Client: My target is a DUF7344 domain-containing protein from Halopelagius, possibly just one domain of it. Where does my 70-residue minibinder sit?

Target: MAAKEGGNWFDGAFGDYFAVLGEEHRDAVVEILADEGSSVGLSELAERVAAETRGVSLDGLPASDVERVELSLHHNHLPKLDEAGVVAYASGEKHVAPTDDTEAADDLVGSDHPFSTV

Starting binder: MRVELELIDADRNRDGDFELFFLVSRVVDGEREERRVFYYNATTGEGYLDYEDYDEEVYELAERIAEALL

Co-folded model of the target and the binder:
């Protein structure tokens, strides 16, 4: 049964990915961590997510934009990704690590997969 | 002295609730004091202020902002 988009999609762990993926900041976090393969500090992650979502280089990025992204990651996005098991967020130490599920989530985000289009 | 709320993020949780994240600033004599993040669930009316006891004024402002967004 458990085909890629099969019958337990909304009731299982796959539904958890759907609930957190498809949002631009969370997608960027997943891509960055999958590429790094190791922990990234919150401040660095915020800079990279801000740059990716705004489509600019780090040099062109206002500090206030980075601050807003950092707050959104800390209070909203990282807790949701952590709860879904897609990342491991150590909120007290403010660093984010990939999990066994990070690469699978990245495959859903990073491809022109039917999942990512609609 | 006044309180300023800046909306920094809006999202939905798994139940479909509308969630708002505010940066709360207190301005005293033109100087901005320590800023904190306030979570407000616009669907349930629940909120959480990071660190300090919540202030009724903050909830009232958040509700008004949420209504303006709808």
């Amino acid at each position: 049964m458990a085909a890629k988009e099969g019958g337990n999609w909304f009731d299982g762990a796959f539904g958890d990915y759907f609930a957190v993926l498809g949002e631009e900041h969370r997608d960027a976090v997943v891509e960055i961590l999958a590429d790094e393969g190791s922990s990234v500090g919150l401040s660095e992650l915020a800079e990279r997510v801000a740059a990716e979502t705004r489509g600019v280089s780090l040099d062109g990025l206002p500090a206030s934009d980075v601050e807003r992204v950092e707050l959104s990651l800390h209070h909203n996005h990282l807790p949701k990704l952590d709860e879904a098991g897609v990342v491991a967020y150590a909120s007290g130490e403010k660093h984010v690590a990939p999990t066994d599920d990070t690469e699978a989530a990245d495959d859903l985000v990073g491809s022109d997969h039917p999942f990512s289009t609609v | 002295m006044r309180v300023e709320l800046e909306l920094i993020d809006a999202d939905r949780n798994r139940d479909g609730d509308f969630e708002l994240f505010f940066l709360v600033s207190r301005v005293v004599d033109g100087e901005r004091e320590e800023r904190r993040v306030f979570y407000y669930n616009a669907t349930t009316g629940e909120g959480y202020l990071d660190y300090e006891d919540y202030d009724e004024e903050v909830y009232e402002l958040a509700e008004r902002i949420a209504e303006a967004l709808l």

Consultant: Its strands lie against a helical site, where target Leu71, Ser72, His75, Asn76 and His77 are flanked by charged Asp16, Arg26, Glu67, Arg68 and Lys80. All structures and binding effects here are computed, not measured, and may be mistaken. Each variant is compared with the reference, the best design so far.

Client: What does Ile8→Leu + Glu19→Tyr + Val37→Gln do to the binder?

Consultant: It ranks far worse, with no reliable pose. Binder Ile8 and Val37 originally rest against target Leu71, while Glu19 pairs with target Lys80. Losing that charge or making position 37 polar could be responsible.

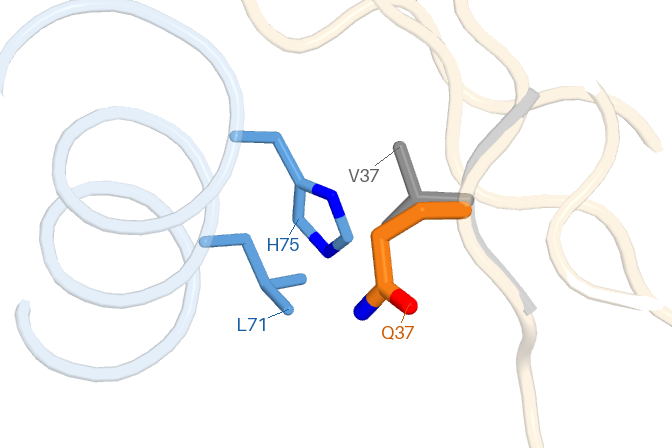
Val37→Gln overlaid on the reference pose near target Leu71 and His75, with old side chains gray, new ones orange and target residues blue. Dashes in these pictures mark polar contacts in a single prediction; a bond that most other predictions lack is treated as absent in the text.

Client: And Arg14→Met + Leu23→Phe + Val37→Asn?

Consultant: This is far inferior by the score, and its placement is uncertain. It removes binder Arg14's salt bridge to target Asp16 and alters the hydrophobic side chains covering target Leu71; the effects cannot be separated.

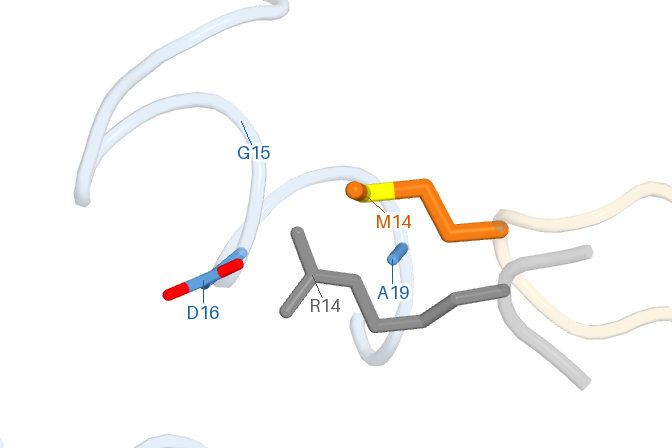
Arg14→Met overlaid on the reference pose near target Asp16.

Client: What about Ile8→Lys alone?

Consultant: It ranks much worse, without a convincing complex. Ile8, on the first strand, lies against target Leu71. A positive charge probably suits neither that greasy surface nor nearby target Arg68.

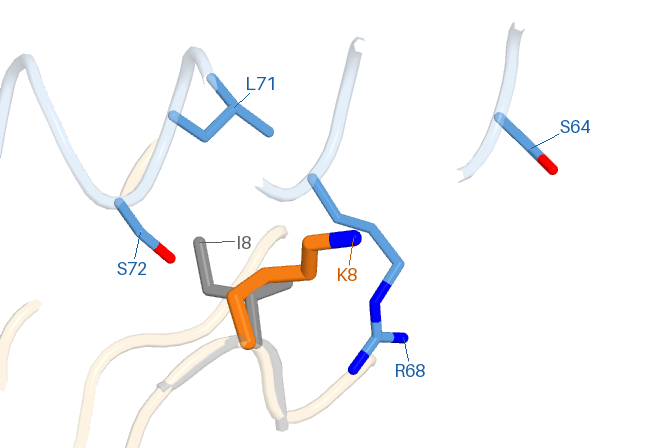
Ile8→Lys overlaid on the reference pose near target Arg68, Leu71 and Ser72.

Client: Asp11→Arg + Glu19→Ser + Phe21→Gln?

Consultant: Far inferior by the score, with no dependable docking. The original acids pair with target Lys80, Asp11 also reaches target Arg26, and Phe21 covers target His75 and Asn76. Charge repulsion and lost packing are plausible causes.

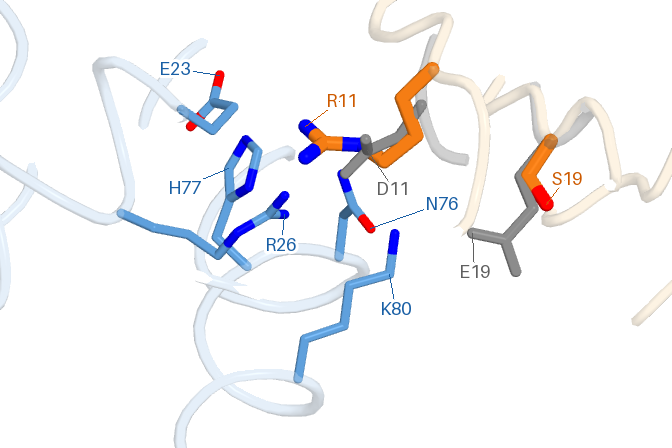
Asp11→Arg + Glu19→Ser overlaid on the reference pose near target Arg26 and Lys80.

Client: How does Asp11→Glu + Arg14→Leu + Arg35→Glu fare?

Consultant: It ranks about level, in a different pose. Positions 11 and 14 lose their steady contacts, while position 35 trades target Glu67 for a salt bridge to Lys80 and a backbone hydrogen bond to Asn76. The reference stays.

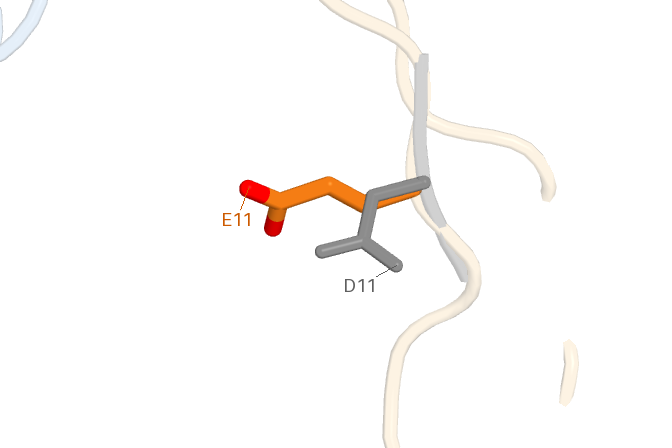
Asp11→Glu, with the old binder laid onto the new pose.

Client: Glu6→Gln + Arg35→Ile?

Consultant: The ranking hardly moves. Salt bridges to target Arg68 and Glu67 disappear, suggesting they are dispensable. Binder Ile8 now nestles against target Ser72 instead of hydrogen bonding to it, and Asp11 gains packing with target Asn76.

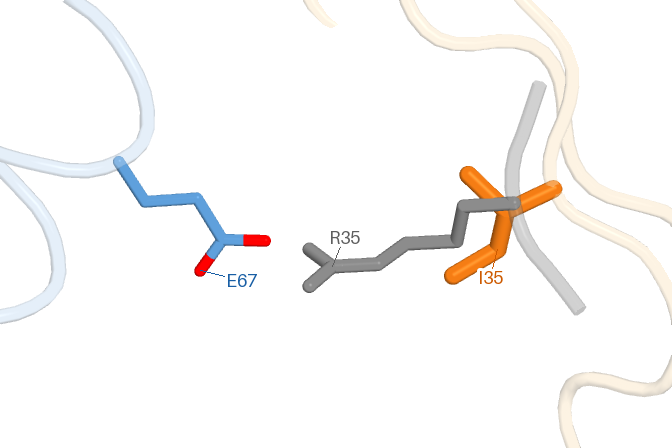
Arg35→Ile near target Glu67.

Client: Glu6→Trp?

Consultant: That ranks far worse and yields no trustworthy pose. Glu6 pairs with target Arg68, but the glutamine variant manages without that bridge, so tryptophan's bulk or hydrophobicity is the likelier problem.

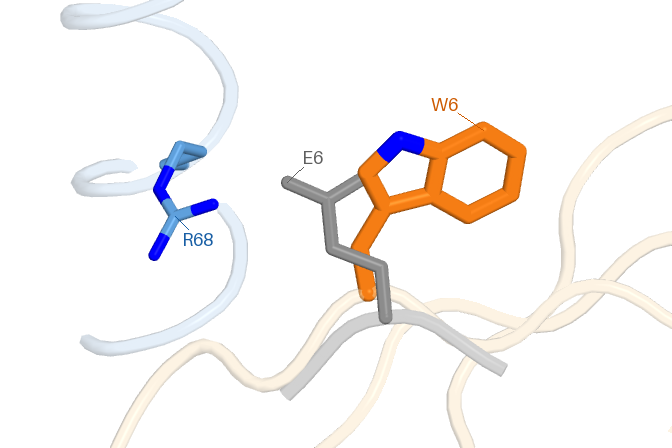
Glu6→Trp overlaid on the reference pose near target Arg68.

Client: What happens with Asp11→Asn + Arg35→Leu?

Consultant: The variant is greatly inferior by the score, its position unresolved. Since Arg35's bridge to target Glu67 seems optional, suspicion falls on neutralizing Asp11, which faces positive target Arg26 and Lys80.

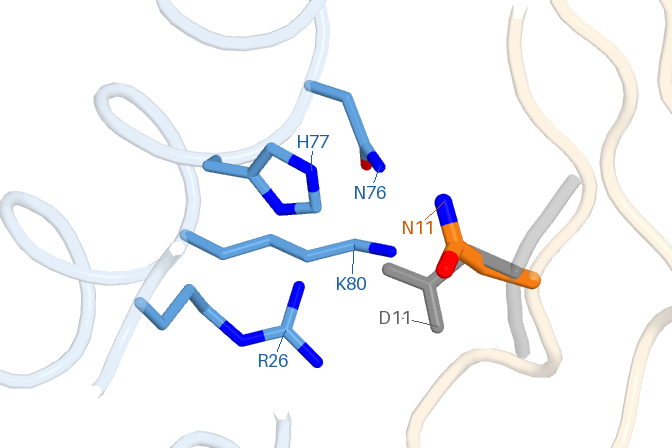
Asp11→Asn overlaid on the reference pose near target Arg26, Asn76 and Lys80.

Client: Phe21→Trp + Asp55→Tyr?

Consultant: This ranks better and becomes the reference. On the second strand, Phe21 touches target His75 and Asn76, whereas Trp21 leans on Asn76 alone. Binder position 55, in the helix, has no steady contact either way. The broader ring may help, but neither swap is isolated.

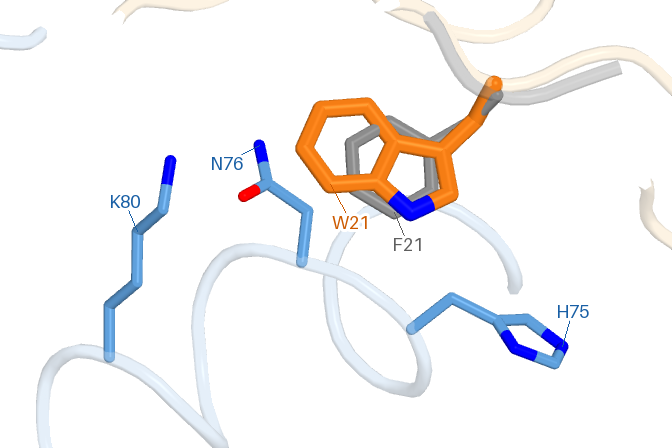
Phe21→Trp near target His75, Asn76 and Lys80.

Client: From there, Asp11→Asn + Glu19→Gln + Leu23→Ala?

Consultant: It ranks far worse, and no pose is credible. Amides cannot replace the acids' salt bridges to target Arg26 and Lys80, and alanine offers target Leu71 less surface than leucine. Any of these might matter.

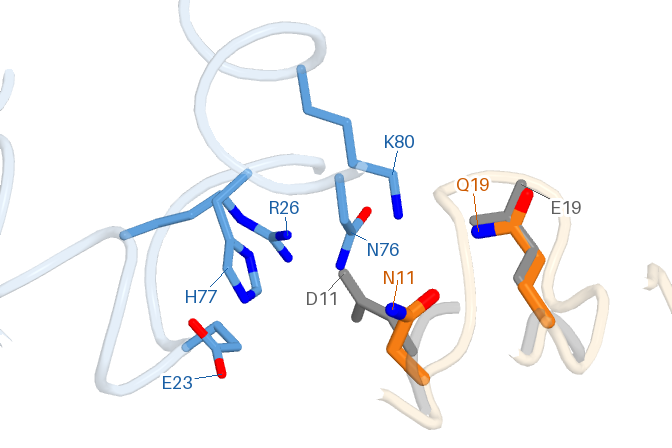
Asp11→Asn + Glu19→Gln overlaid on the reference pose near target Arg26 and Lys80.

Client: And just Asp11→Met?

Consultant: By the score it is far inferior, again with no settled placement. Methionine can reproduce neither Asp11's bridges to target Arg26 and Lys80 nor its hydrogen bond to Asn76. This lone swap supports a need for aspartate in this pose.

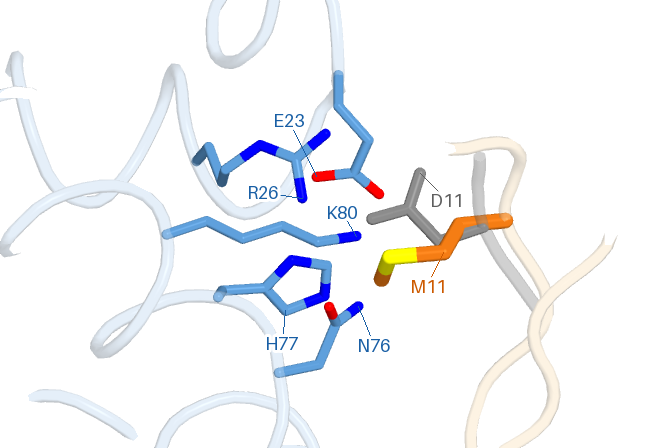
Asp11→Met overlaid on the reference pose near target Arg26, Asn76 and Lys80.

Client: Ile8→Phe + Arg35→Lys?

Consultant: Roughly a tie, so neither swap is kept. Phe8 stays against target Leu71 and reaches His75 in place of Ser72. Lys35 lets go of target Glu67, again at no apparent cost.

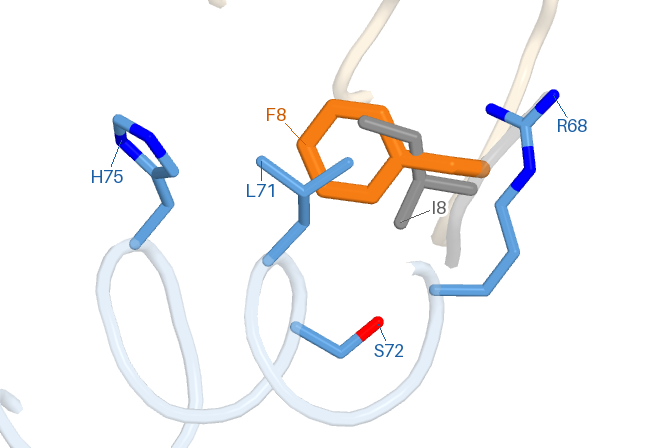
Ile8→Phe near target Leu71, Ser72 and His75.

Client: What does Met1→Pro do?

Consultant: It is superior by the score and joins the reference. Neither residue at the binder's tip steadily touches the target, so the contacts leave this gain unexplained.

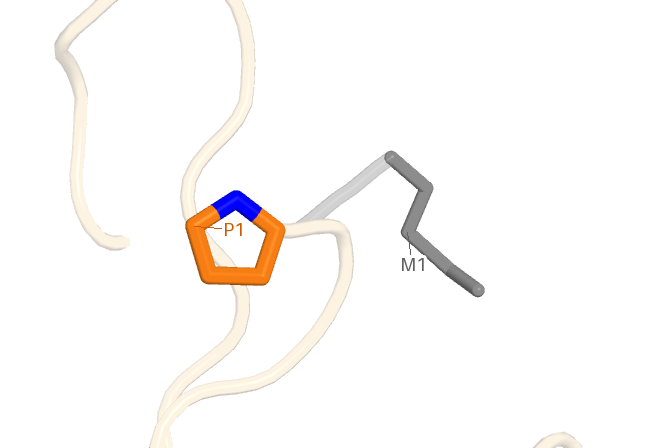
Met1→Pro, with the old binder laid onto the new pose.

Client: Ile8→Leu + Ala10→Ile + Ser25→Tyr?

Consultant: The variant ranks better, and all three swaps carry forward. Leu8 keeps Ile8's packing against target Arg68 and Leu71 but drops its backbone hydrogen bond to Ser72. Binder Asp9 and Leu23 also lose packing, against target Ser72 and Leu71 respectively. Positions 10 and 25 make no steady target contact before or after, so the interface offers no clear explanation.

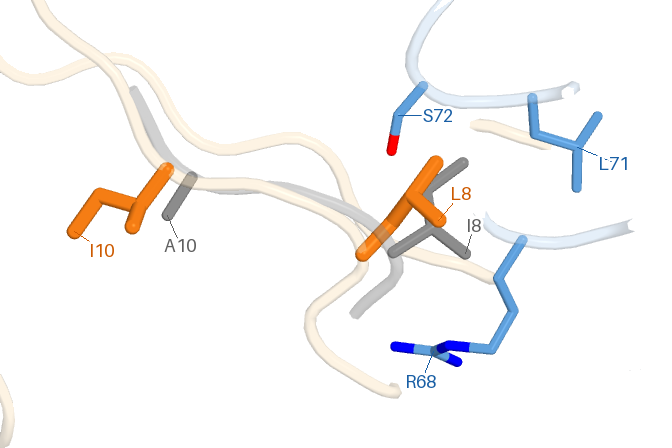
Ile8→Leu + Ala10→Ile near target Arg68, Leu71 and Ser72.

Client: Then Leu8→Tyr?

Consultant: It ranks far worse. Yet Tyr8 still meets target Arg68 and Leu71, binder Asp9 gains contact with target Ser72, and binder Leu23 returns to Leu71. More contacts need not mean a better design. Since phenylalanine is tolerated in an earlier variant, the hydroxyl may be unwelcome.

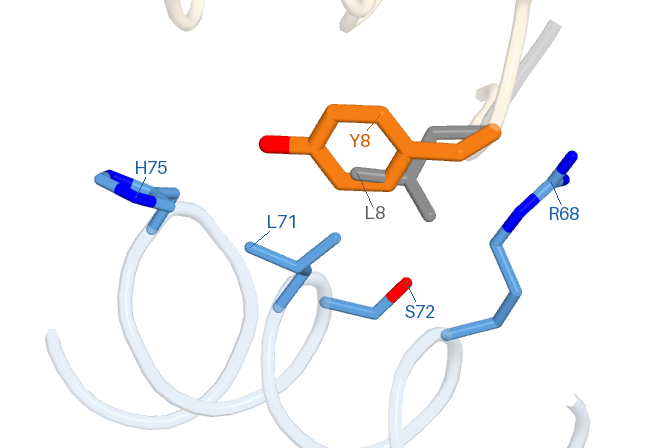
Leu8→Tyr near target Arg68 and Leu71.

Client: Asp9→Pro + Leu23→Arg?

Consultant: This is far inferior by the score, with no firm docking. Asp9 hydrogen bonds to target Asn76 and His77; proline loses that chemistry and could distort the strand. Leu23 only grazes target Arg68 and Leu71, but arginine there might repel Arg68.

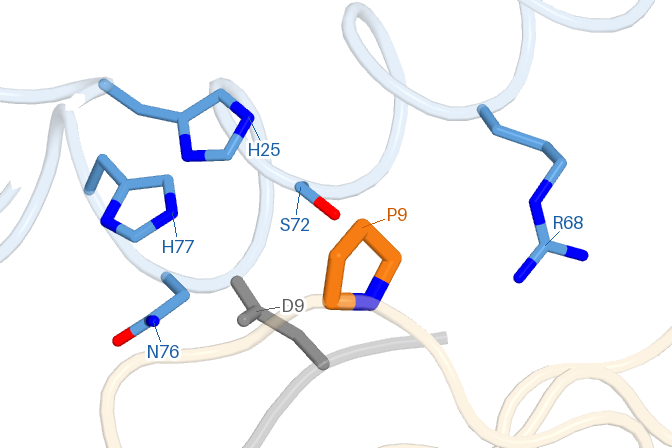
Asp9→Pro overlaid on the reference pose near target Asn76 and His77.

Client: Leu7→Tyr + Trp21→Phe?

Consultant: It ranks much worse. Binder position 7 keeps its backbone hydrogen bond to target Arg68, and Phe21 adds target His75 to its contact with Asn76. The contacts don't explain the drop; it fits a preference for Trp21, though Tyr7 could be responsible.

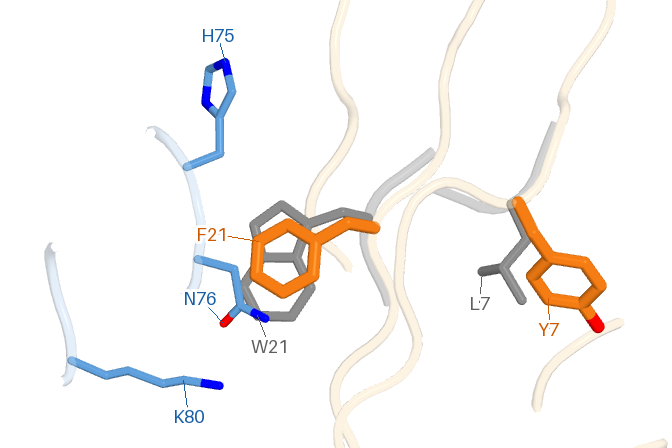
Trp21→Phe + Leu7→Tyr, with target His75, Asn76 and Lys80.

Client: Asp9→Glu + Val37→Gly?

Consultant: The result is far inferior by the score and cannot be placed reliably. Longer glutamate may overshoot Asp9's partners, target Asn76 and His77. Glycine removes Val37's packing against target His75 and may loosen the third strand.

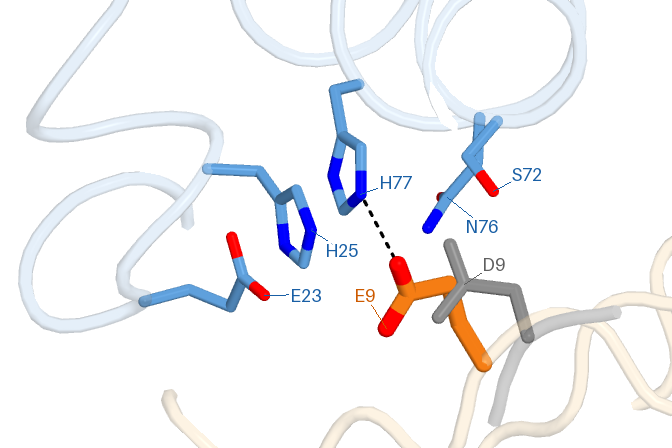
Asp9→Glu near target Asn76 and His77.

Client: Glu19→Lys + Arg35→Ala?

Consultant: That ranks far worse, with no assured pose. Arg35's bridge to target Glu67 is expendable elsewhere, so the likelier cause is Lys19 facing target Lys80, where glutamate had supplied an opposite charge.

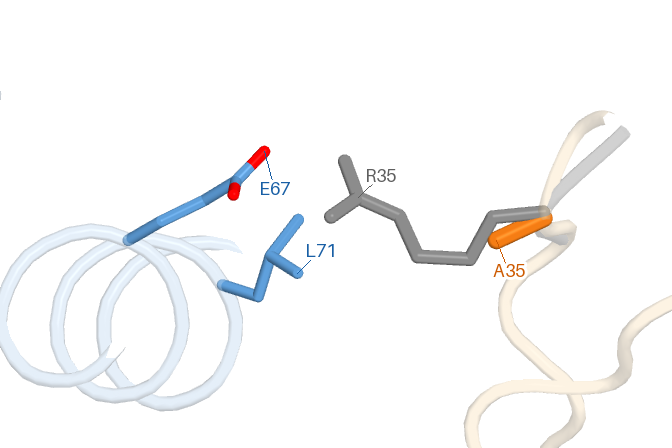
Arg35→Ala overlaid on the reference pose near target Glu67 and Leu71.

Client: Which design comes out best overall?

Consultant: The one carrying Met1→Pro + Ile8→Leu + Ala10→Ile + Phe21→Trp + Ser25→Tyr + Asp55→Tyr. It ranks far better than the start, with a confidently predicted interface.

Final binder: PRVELELLDIDRNRDGDFELWFLVYRVVDGEREERRVFYYNATTGEGYLDYEDYYEEVYELAERIAEALL

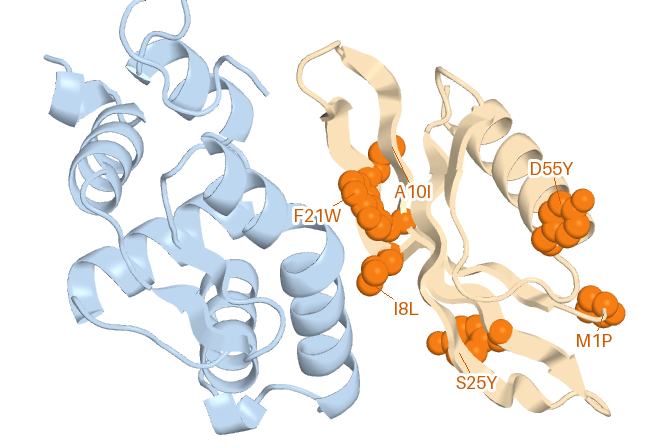
The final complex, with the target pale blue, the binder pale orange and side chains differing from the start as orange spheres.

Client: So what does this target want from a binder?

Consultant: The predictions favor acids facing its positive and polar patch: binder Asp11 against target Arg26, Asn76 and Lys80, Glu19 against Lys80, and Asp9 against Asn76 and His77. Only Asp11 among these is changed alone, so its case is strongest.

Alongside, they favor hydrophobic packing: leucine at binder position 8 against target Arg68 and Leu71, tryptophan at 21 against Asn76, and valine at 37 against His75, although those preferences rest largely on combined swaps. The salt bridges from binder Glu6, Arg14 and Arg35 remain but appear less critical, with Arg14 spared only in a different pose.

They disfavor lysine or tyrosine at binder position 8, tryptophan at 6, and removing the negative charge at 11 or, less certainly, 19.